The target is a type II toxin-antitoxin system RelE family toxin from Pseudomonadota.

Target sequence: MSRSDRFRIAEKLEQLGRNPDDSSLDIKKLEGEPYFRLRVGNWRIIFERHDVVKIIAVEKIKPRGDAYK

Starting nanobody, numbered sequentially like the target: QVQLQESGGGLVQAGGSLRLSCAASEHGVPLQLMGWFRQAPGKEREFVAAIRRDGGSTYYADSVKGRFTISRDNAKRTQYLQMSSLKPEDTAVYYCAASLIAYGPIEEESFPYWGQGTQVTVSS

Backbone model:
Amino acid sequence: MSRSDRFRIAEKLEQLGRNPDDSSLDIKKLEGEPYFRLRVGNWRIIFERHDVVKIIAVEKIKPRGDAYK
Amino acid sequence: QVQLQESGGGLVQAGGSLRLSCAASEHGVPLQLMGWFRQAPGKEREFVAAIRRDGGSTYYADSVKGRFTISRDNAKRTQYLQMSSLKPEDTAVYYCAASLIAYGPIEEESFPYWGQGTQVTVSS
């Protein structure tokens, strides 16, 4: 994860913490699970929201069909 | 924006102890990674210790293992560095660092947030 990606993720997570319903954030509820996904560029942040936001996972989004992997 | 404030630095004789504290401002997402770095005059900033929120896993530089203990109080958004058996080589400005995520290796680039630093001076 690059330094600039870490900074962008931090900025978006600060926005999420201030208002989890901020329409400018790329959020989807994960079907069949109590989790949400925030997308930041090529990254996904998996979180849950009850009384507070709790980060569950951070994942890099990979193109489908990447034969080099 | 997450703001970090260190305290507890000072002058101590070799063999002595100090406890550093670092408090984070409220930010709506719990800090997943907190840590300490230090920079001695004329040297590069180096890793000292880190602690994760979940599970409380701790990480230490080899130079401080067995002498320093990192801990955190999640309700107060505060981390602590208990320093014991201090040596003149421990003299440095100590920086608090934090991240809203924990991803990959723990290194300086893992931390977007930094305090202003607190001076620790160990006299022989």

All structures and binding changes here are computed predictions, unconfirmed by measurement.

## Trial 1

Following the mutations valine 29 to arginine and serine 110 to aspartate, the complex shows greatly impaired predicted binding relative to the starting design, which remains the running best. The binder's Val29, in CDR1, packs against target Val53 and Ile55, while Ser110, in CDR3, only grazes target Arg6. The variant cannot be placed reliably, but a long, charged arginine may suit that hydrophobic patch poorly.

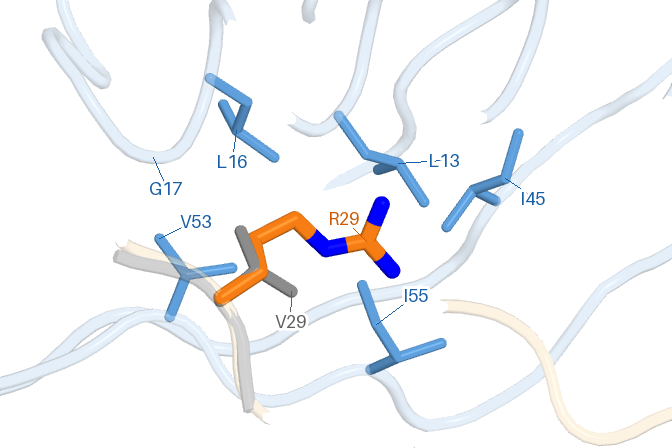
Valine 29 to arginine, overlaid on the earlier pose near target Val53 and Ile55, with the old side chain gray, the new one orange and target residues blue. Here and below, any dashes link polar atoms that lie close in one sampled model; some don't hold up in repeat predictions, and the text doesn't count them.

## Trial 2

Aspartate 54 to isoleucine with tyrosine 103 to tryptophan hurts predicted binding severely. The binder's Asp54, in CDR2, lies at the edge of target Lys54. Its Tyr103, in CDR3, rests against target Met1, Trp43 and Val58, and its backbone hydrogen-bonds to Arg6. The variant's position is uncertain, though tryptophan may be too large for this site.

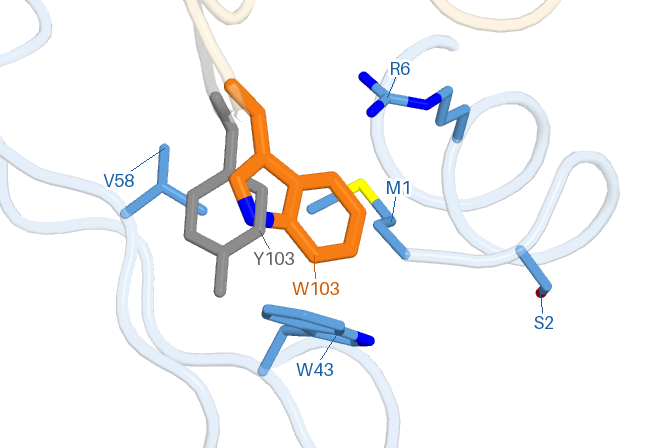
Tyrosine 103 to tryptophan, overlaid on the earlier pose near target Met1, Trp43 and Val58.

## Trial 3

With histidine 27 to lysine and leucine 100 to asparagine, predicted binding deteriorates sharply. The binder's His27, in CDR1, only brushes target Gly17, whereas Leu100, in CDR3, lies against target Leu13. No dependable complex emerges, but polar asparagine is plausibly a poor neighbor for that leucine.

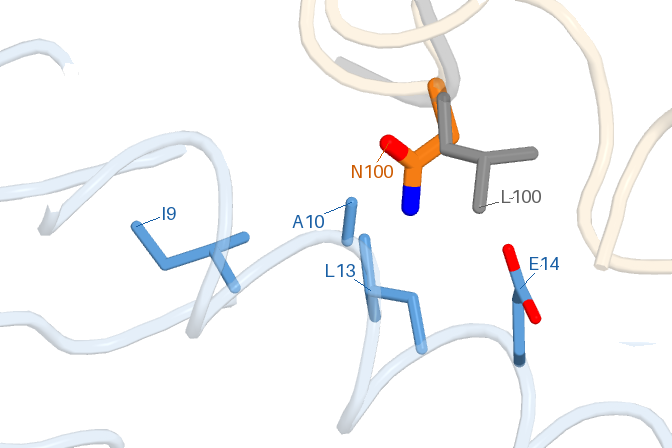
Leucine 100 to asparagine, overlaid on the earlier pose near target Ala10 and Leu13.

## Trial 4

After valine 29 to leucine and aspartate 54 to serine, the binder is predicted to hold the target more loosely than the running best does. Leucine is hydrophobic like valine but may fit target Val53 and Ile55 less well, and serine removes a negative charge near target Lys54. The model is too uncertain to support either explanation.

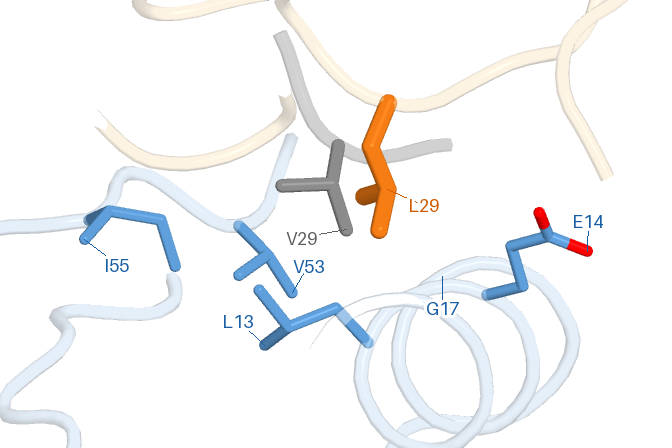
Valine 29 to leucine, overlaid on the earlier pose near target Leu13, Val53 and Ile55.

## Trial 5

The variant with glycine 28 to asparagine and serine 110 to glutamine underperforms the running best in predicted binding. The binder's Gly28, in CDR1, just reaches target Gly17 and Val53, and Ser110 is equally peripheral. The loop may need glycine's flexibility, but the variant's placement is unresolved and these faint contacts explain little.

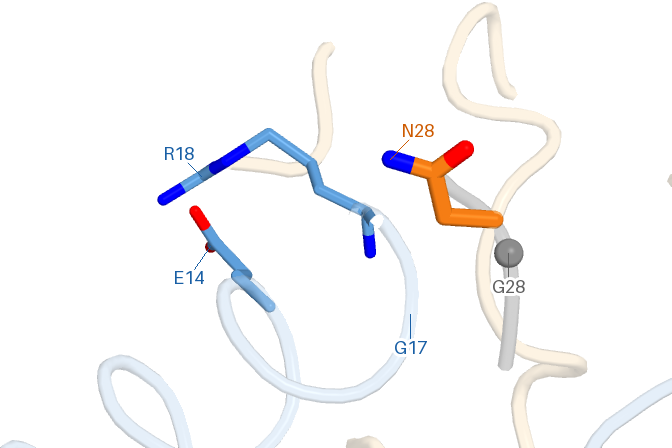
Glycine 28 to asparagine, overlaid on the earlier pose near target Glu14, Gly17 and Arg18.

## Trial 6

Glutamine 32 to tyrosine with aspartate 54 to threonine strongly impairs predicted binding. The binder's Gln32, in CDR1, sits against target Ile55, where a rigid ring may be harder to accommodate. Threonine removes the charge near target Lys54. With no reliable model of the complex, the cause stays open.

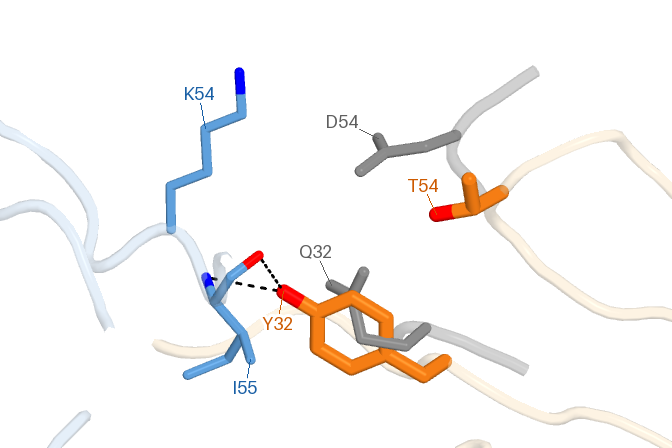
Glutamine 32 to tyrosine and aspartate 54 to threonine, with target Lys54 and Ile55.

## Trial 7

Following isoleucine 101 to leucine and serine 110 to threonine, the complex shows much weaker predicted binding. The binder's Ile101, in CDR3, nestles among target Met1, Ile9 and Val58. Both mutations are conservative, yet the variant has no well-defined placement, which may mean that this hydrophobic site is sensitive to side-chain shape.

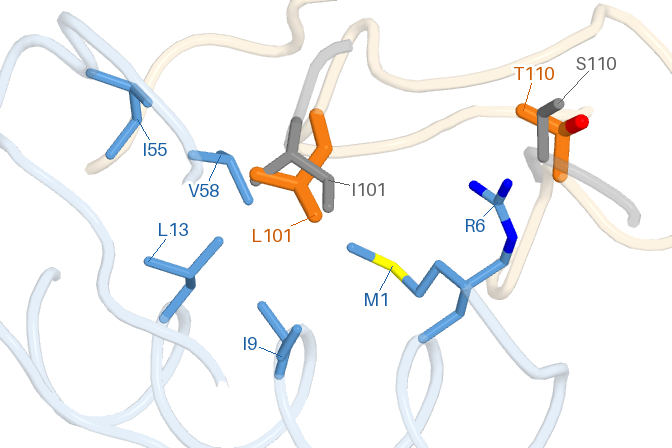
Isoleucine 101 to leucine and serine 110 to threonine, with target Met1, Arg6, Ile9 and Val58.

## Trial 8

Proline 30 to valine with tyrosine 113 to arginine helps predicted binding, and both mutations enter the running best. In the binder's CDR1, Pro30 scarcely meets target Val53, whereas Val30 forms a backbone-to-backbone hydrogen bond with it and packs against target Lys54. Replacing proline frees a backbone NH, which may favor pairing with this strand.

In CDR3, Tyr113 contacts target Ala10 and Glu14 and hydrogen-bonds to the latter, while Arg113 forms a salt bridge with Glu14 instead. The binder's Val2 also engages Glu14, and Ile101 gains the contact with target Ile55 that Val29 loses. Either mutation could account for the improvement.

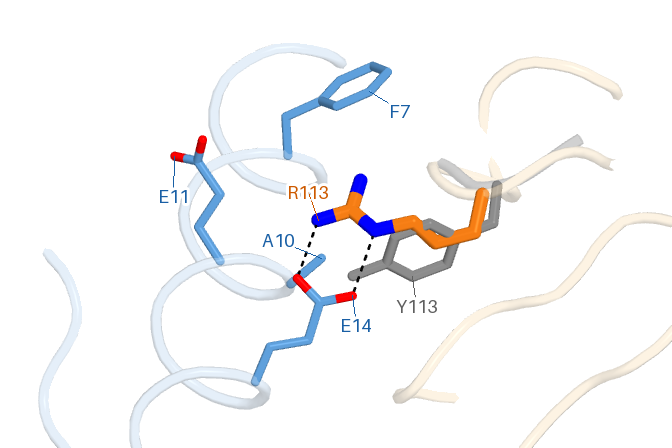
Tyrosine 113 to arginine, with target Ala10, Glu11 and Glu14.

## Trial 9

With leucine 100 to alanine and glutamate 109 to aspartate, predicted binding improves, and this variant becomes the running best. Ala100 gives up most of leucine's contact with target Leu13, and the binder's Gln1 and Val2 leave target Glu14. Meanwhile Asp109, in CDR3, packs against target Arg3 and hydrogen-bonds through its backbone to Arg6, which Glu109 only skims in the preceding design. The shorter acid may seat the loop better, but the contacts do not clearly explain the gain.

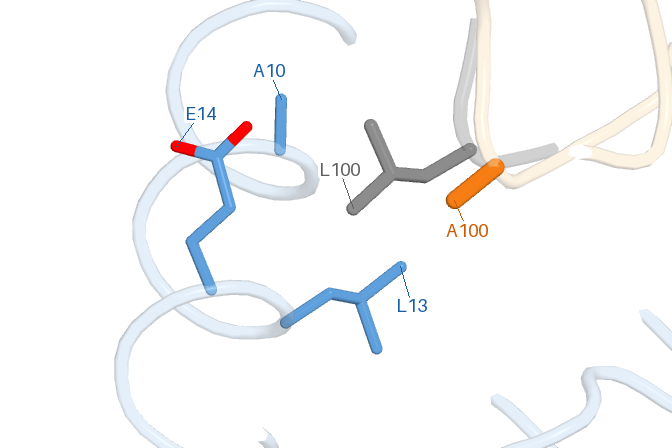
Leucine 100 to alanine, with target Ala10, Leu13 and Glu14.

## Trial 10

After valine 30 to aspartate and aspartate 109 to glutamate, the binder is predicted to hold the target far more loosely than the running best does. Asp30 keeps the backbone bond to target Val53 but loses the packing against Lys54, and the binder's Gln32 loses a hydrogen bond to the backbone of target Ile55. Glu109 adds a salt bridge with target Arg3, to no net benefit. Aspartate's weak preference for strand conformations may matter at position 30.

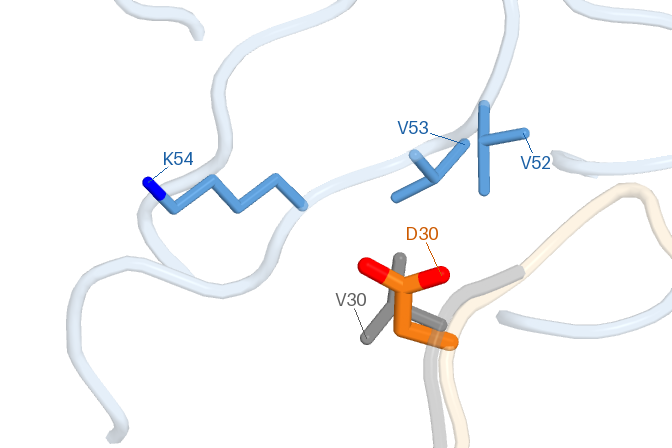
Valine 30 to aspartate, with target Val52, Val53 and Lys54.

## Trial 11

The variant with arginine 53 to glutamate and alanine 100 to tyrosine outperforms the running best in predicted binding and replaces it. The binder's Arg53, in CDR2, sits near the like charge of target Lys54. Glu53 makes no lasting contact, so any benefit probably comes from removing repulsion.

Where alanine hardly reaches the target, Tyr100 lies across its helix at Ala10, Leu13 and Glu14 and hydrogen-bonds to Glu14. A ring with a polar tip seems well matched to this mixed surface, although the mutations are not tested separately. The binder's Val2 regains its backbone bond to Glu14, while its Asp54 loses a salt bridge with target Lys54 and Asp109 loosens from target Arg3.

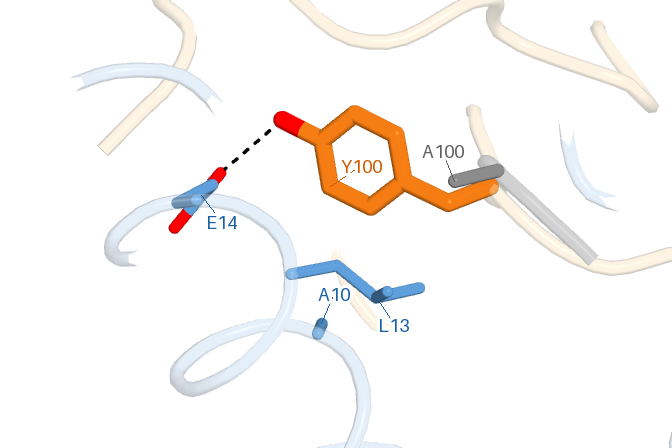
Alanine 100 to tyrosine, with target Ala10, Leu13 and Glu14.

## Trial 12

Tyrosine 100 to isoleucine with glycine 104 to alanine impairs predicted binding. Ile100 touches target Leu13 and Ile55 but abandons Ala10 and Glu14, and position 104 in CDR3 loses its faint contact with target Arg6. The loop appears to shift, since the binder's Ile101 leaves target Met1 and Ile9, and Tyr103 loses its backbone bond to Arg6.

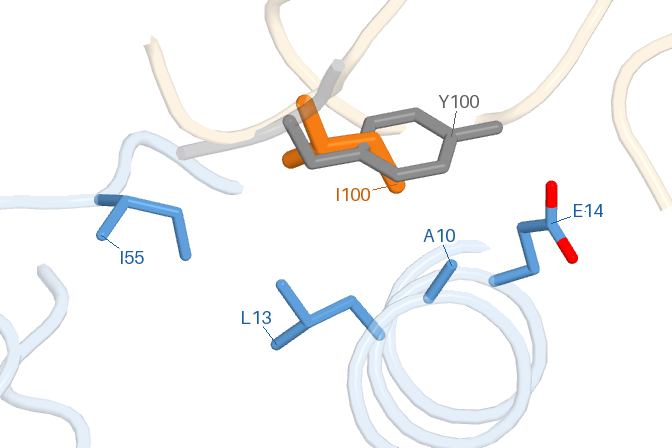
Tyrosine 100 to isoleucine, with target Ala10, Leu13, Glu14 and Ile55.

## Trial 13

Following valine 30 to isoleucine and arginine 113 to glutamate, the complex shows greatly impaired predicted binding. Ile30 preserves valine's interactions and adds packing against target Val52. Glu113, however, replaces the salt bridge to target Glu14 with a close approach of negative charges, making repulsion the likelier cause.

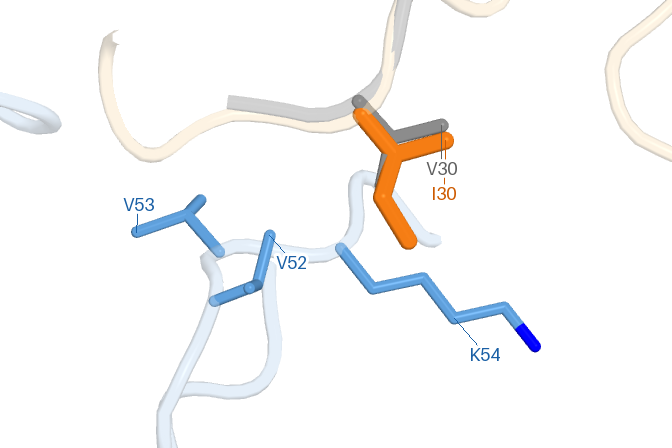
Valine 30 to isoleucine, with target Val52, Val53 and Lys54.

## Trial 14

Proline 112 to leucine with arginine 113 to lysine hurts predicted binding. Lys113 retains the salt bridge with target Glu14, while Leu112, in CDR3, keeps proline's contact with target Phe7 but trades Ala10 for Arg6. The binder's Val2 loses its bond to Glu14, and Ile101 leaves target Ile55. Proline's rigidity or arginine's broader hydrogen-bonding group may be what is missing.

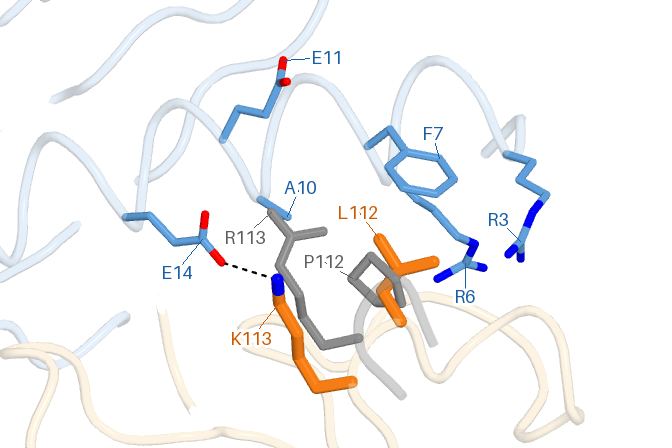
Proline 112 to leucine and arginine 113 to lysine, with target Arg6, Phe7, Ala10 and Glu14.

## Trial 15

With isoleucine 101 to valine and aspartate 109 to tyrosine, predicted binding deteriorates sharply. The shorter Val101 keeps target Ile55 and Val58 but no longer reaches Met1 and Ile9, probably leaving the hydrophobic site underfilled. Tyr109 contacts target Arg3 and Arg6 more closely than aspartate does, but removes a negative charge near these arginines.

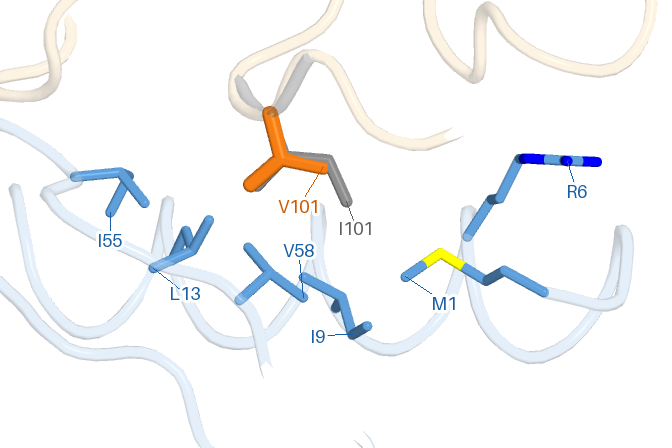
Isoleucine 101 to valine, with target Met1, Ile9, Ile55 and Val58.

## Trial 16

After tyrosine 100 to leucine and arginine 113 to tyrosine, the binder is predicted to hold the target more loosely than the running best does. Both mutations restore starting residues. Leu100 covers target Ala10 and Leu13 but loses Glu14, as does the backbone of the binder's Val2. Tyr113 packs against Ala10 and Glu14 but offers a neutral hydrogen bond in place of the salt bridge. Weaker engagement of Glu14 is a plausible cause.

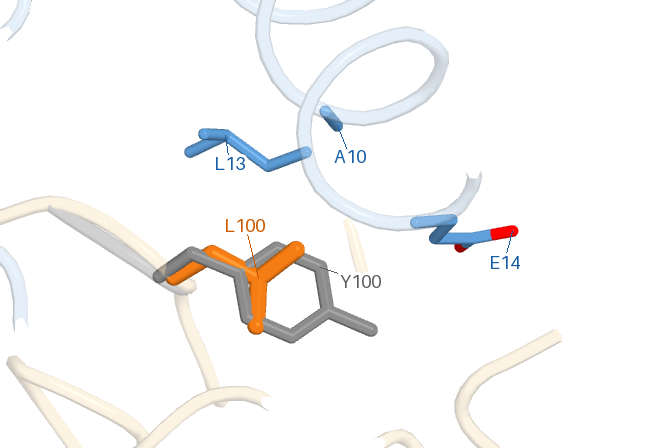
Tyrosine 100 to leucine, with target Ala10, Leu13 and Glu14.

## Trial 17

The variant with tyrosine 100 to histidine and isoleucine 101 to leucine underperforms the running best in predicted binding. Both new residues keep their predecessors' target partners, and His100 even retains the hydrogen bond to target Glu14. The contacts therefore do not explain the loss, which may reflect finer differences in shape.

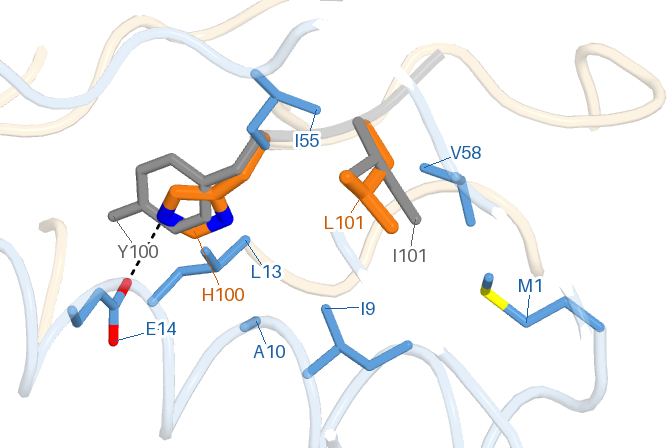
Tyrosine 100 to histidine and isoleucine 101 to leucine, with target Ile9, Leu13, Glu14 and Val58.

## Trial 18

Valine 29 to leucine with serine 110 to arginine strongly impairs predicted binding. Leu29 extends beyond target Val53 to Leu13, Glu14 and Gly17, while Arg110, like serine, only grazes target Arg6. The binder's Tyr103 gains contact with target Ile56, but Ile101 loses Met1, Ile9 and Ile55. The bulkier leucine may displace the binder, or the added positive charge may disturb CDR3.

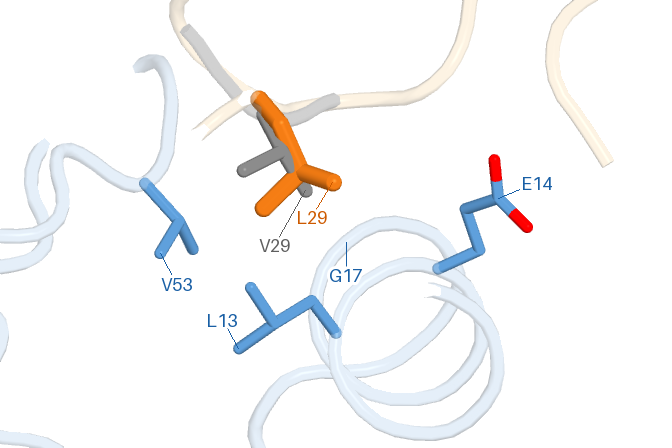
Valine 29 to leucine, with target Leu13, Glu14, Gly17 and Val53.

## The final design and what the target wants

The best design overall comes from trial 11. It differs from the start by Val30, Glu53, Tyr100, Asp109 and Arg113, and is predicted to bind far better, through a confidently modelled interface.

Final sequence: QVQLQESGGGLVQAGGSLRLSCAASEHGVVLQLMGWFRQAPGKEREFVAAIREDGGSTYYADSVKGRFTISRDNAKRTQYLQMSSLKPEDTAVYYCAASYIAYGPIEEDSFPRWGQGTQVTVSS

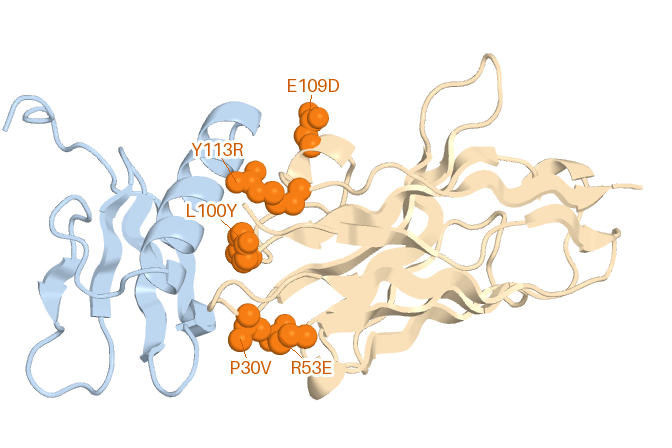
The final complex, with the target pale blue, the binder pale orange and side chains that differ from the start as orange spheres.

Because mutations come in pairs, preferences at single positions are inferences. Along the target strand from Val53 to Ile55, the predictions favor a CDR1 that pairs backbone to backbone through Gly28 and Val30, with compact Val29 and hydrogen-bonding Gln32. On the target helix, they favor Tyr100 across Ala10, Leu13 and Glu14, Pro112 against Phe7 and Ala10, and a positive Arg113 opposite Glu14, which the binder's N-terminus also engages. The hydrophobic surface around target Met1, Ile9, Trp43 and Val58 appears best filled by the binder's Ile101 and Tyr103.

The predictions disfavor like charges, such as an acid at binder position 113 and probably a base at 53. They also argue against enlarging Val29, placing aspartate at 30 or reshaping Ile101. Asp109 near the target's arginines seems worth keeping, as do the binder's Asp54 and Ser110, since every variant that replaces one of them is predicted to bind worse, even when it gains contacts.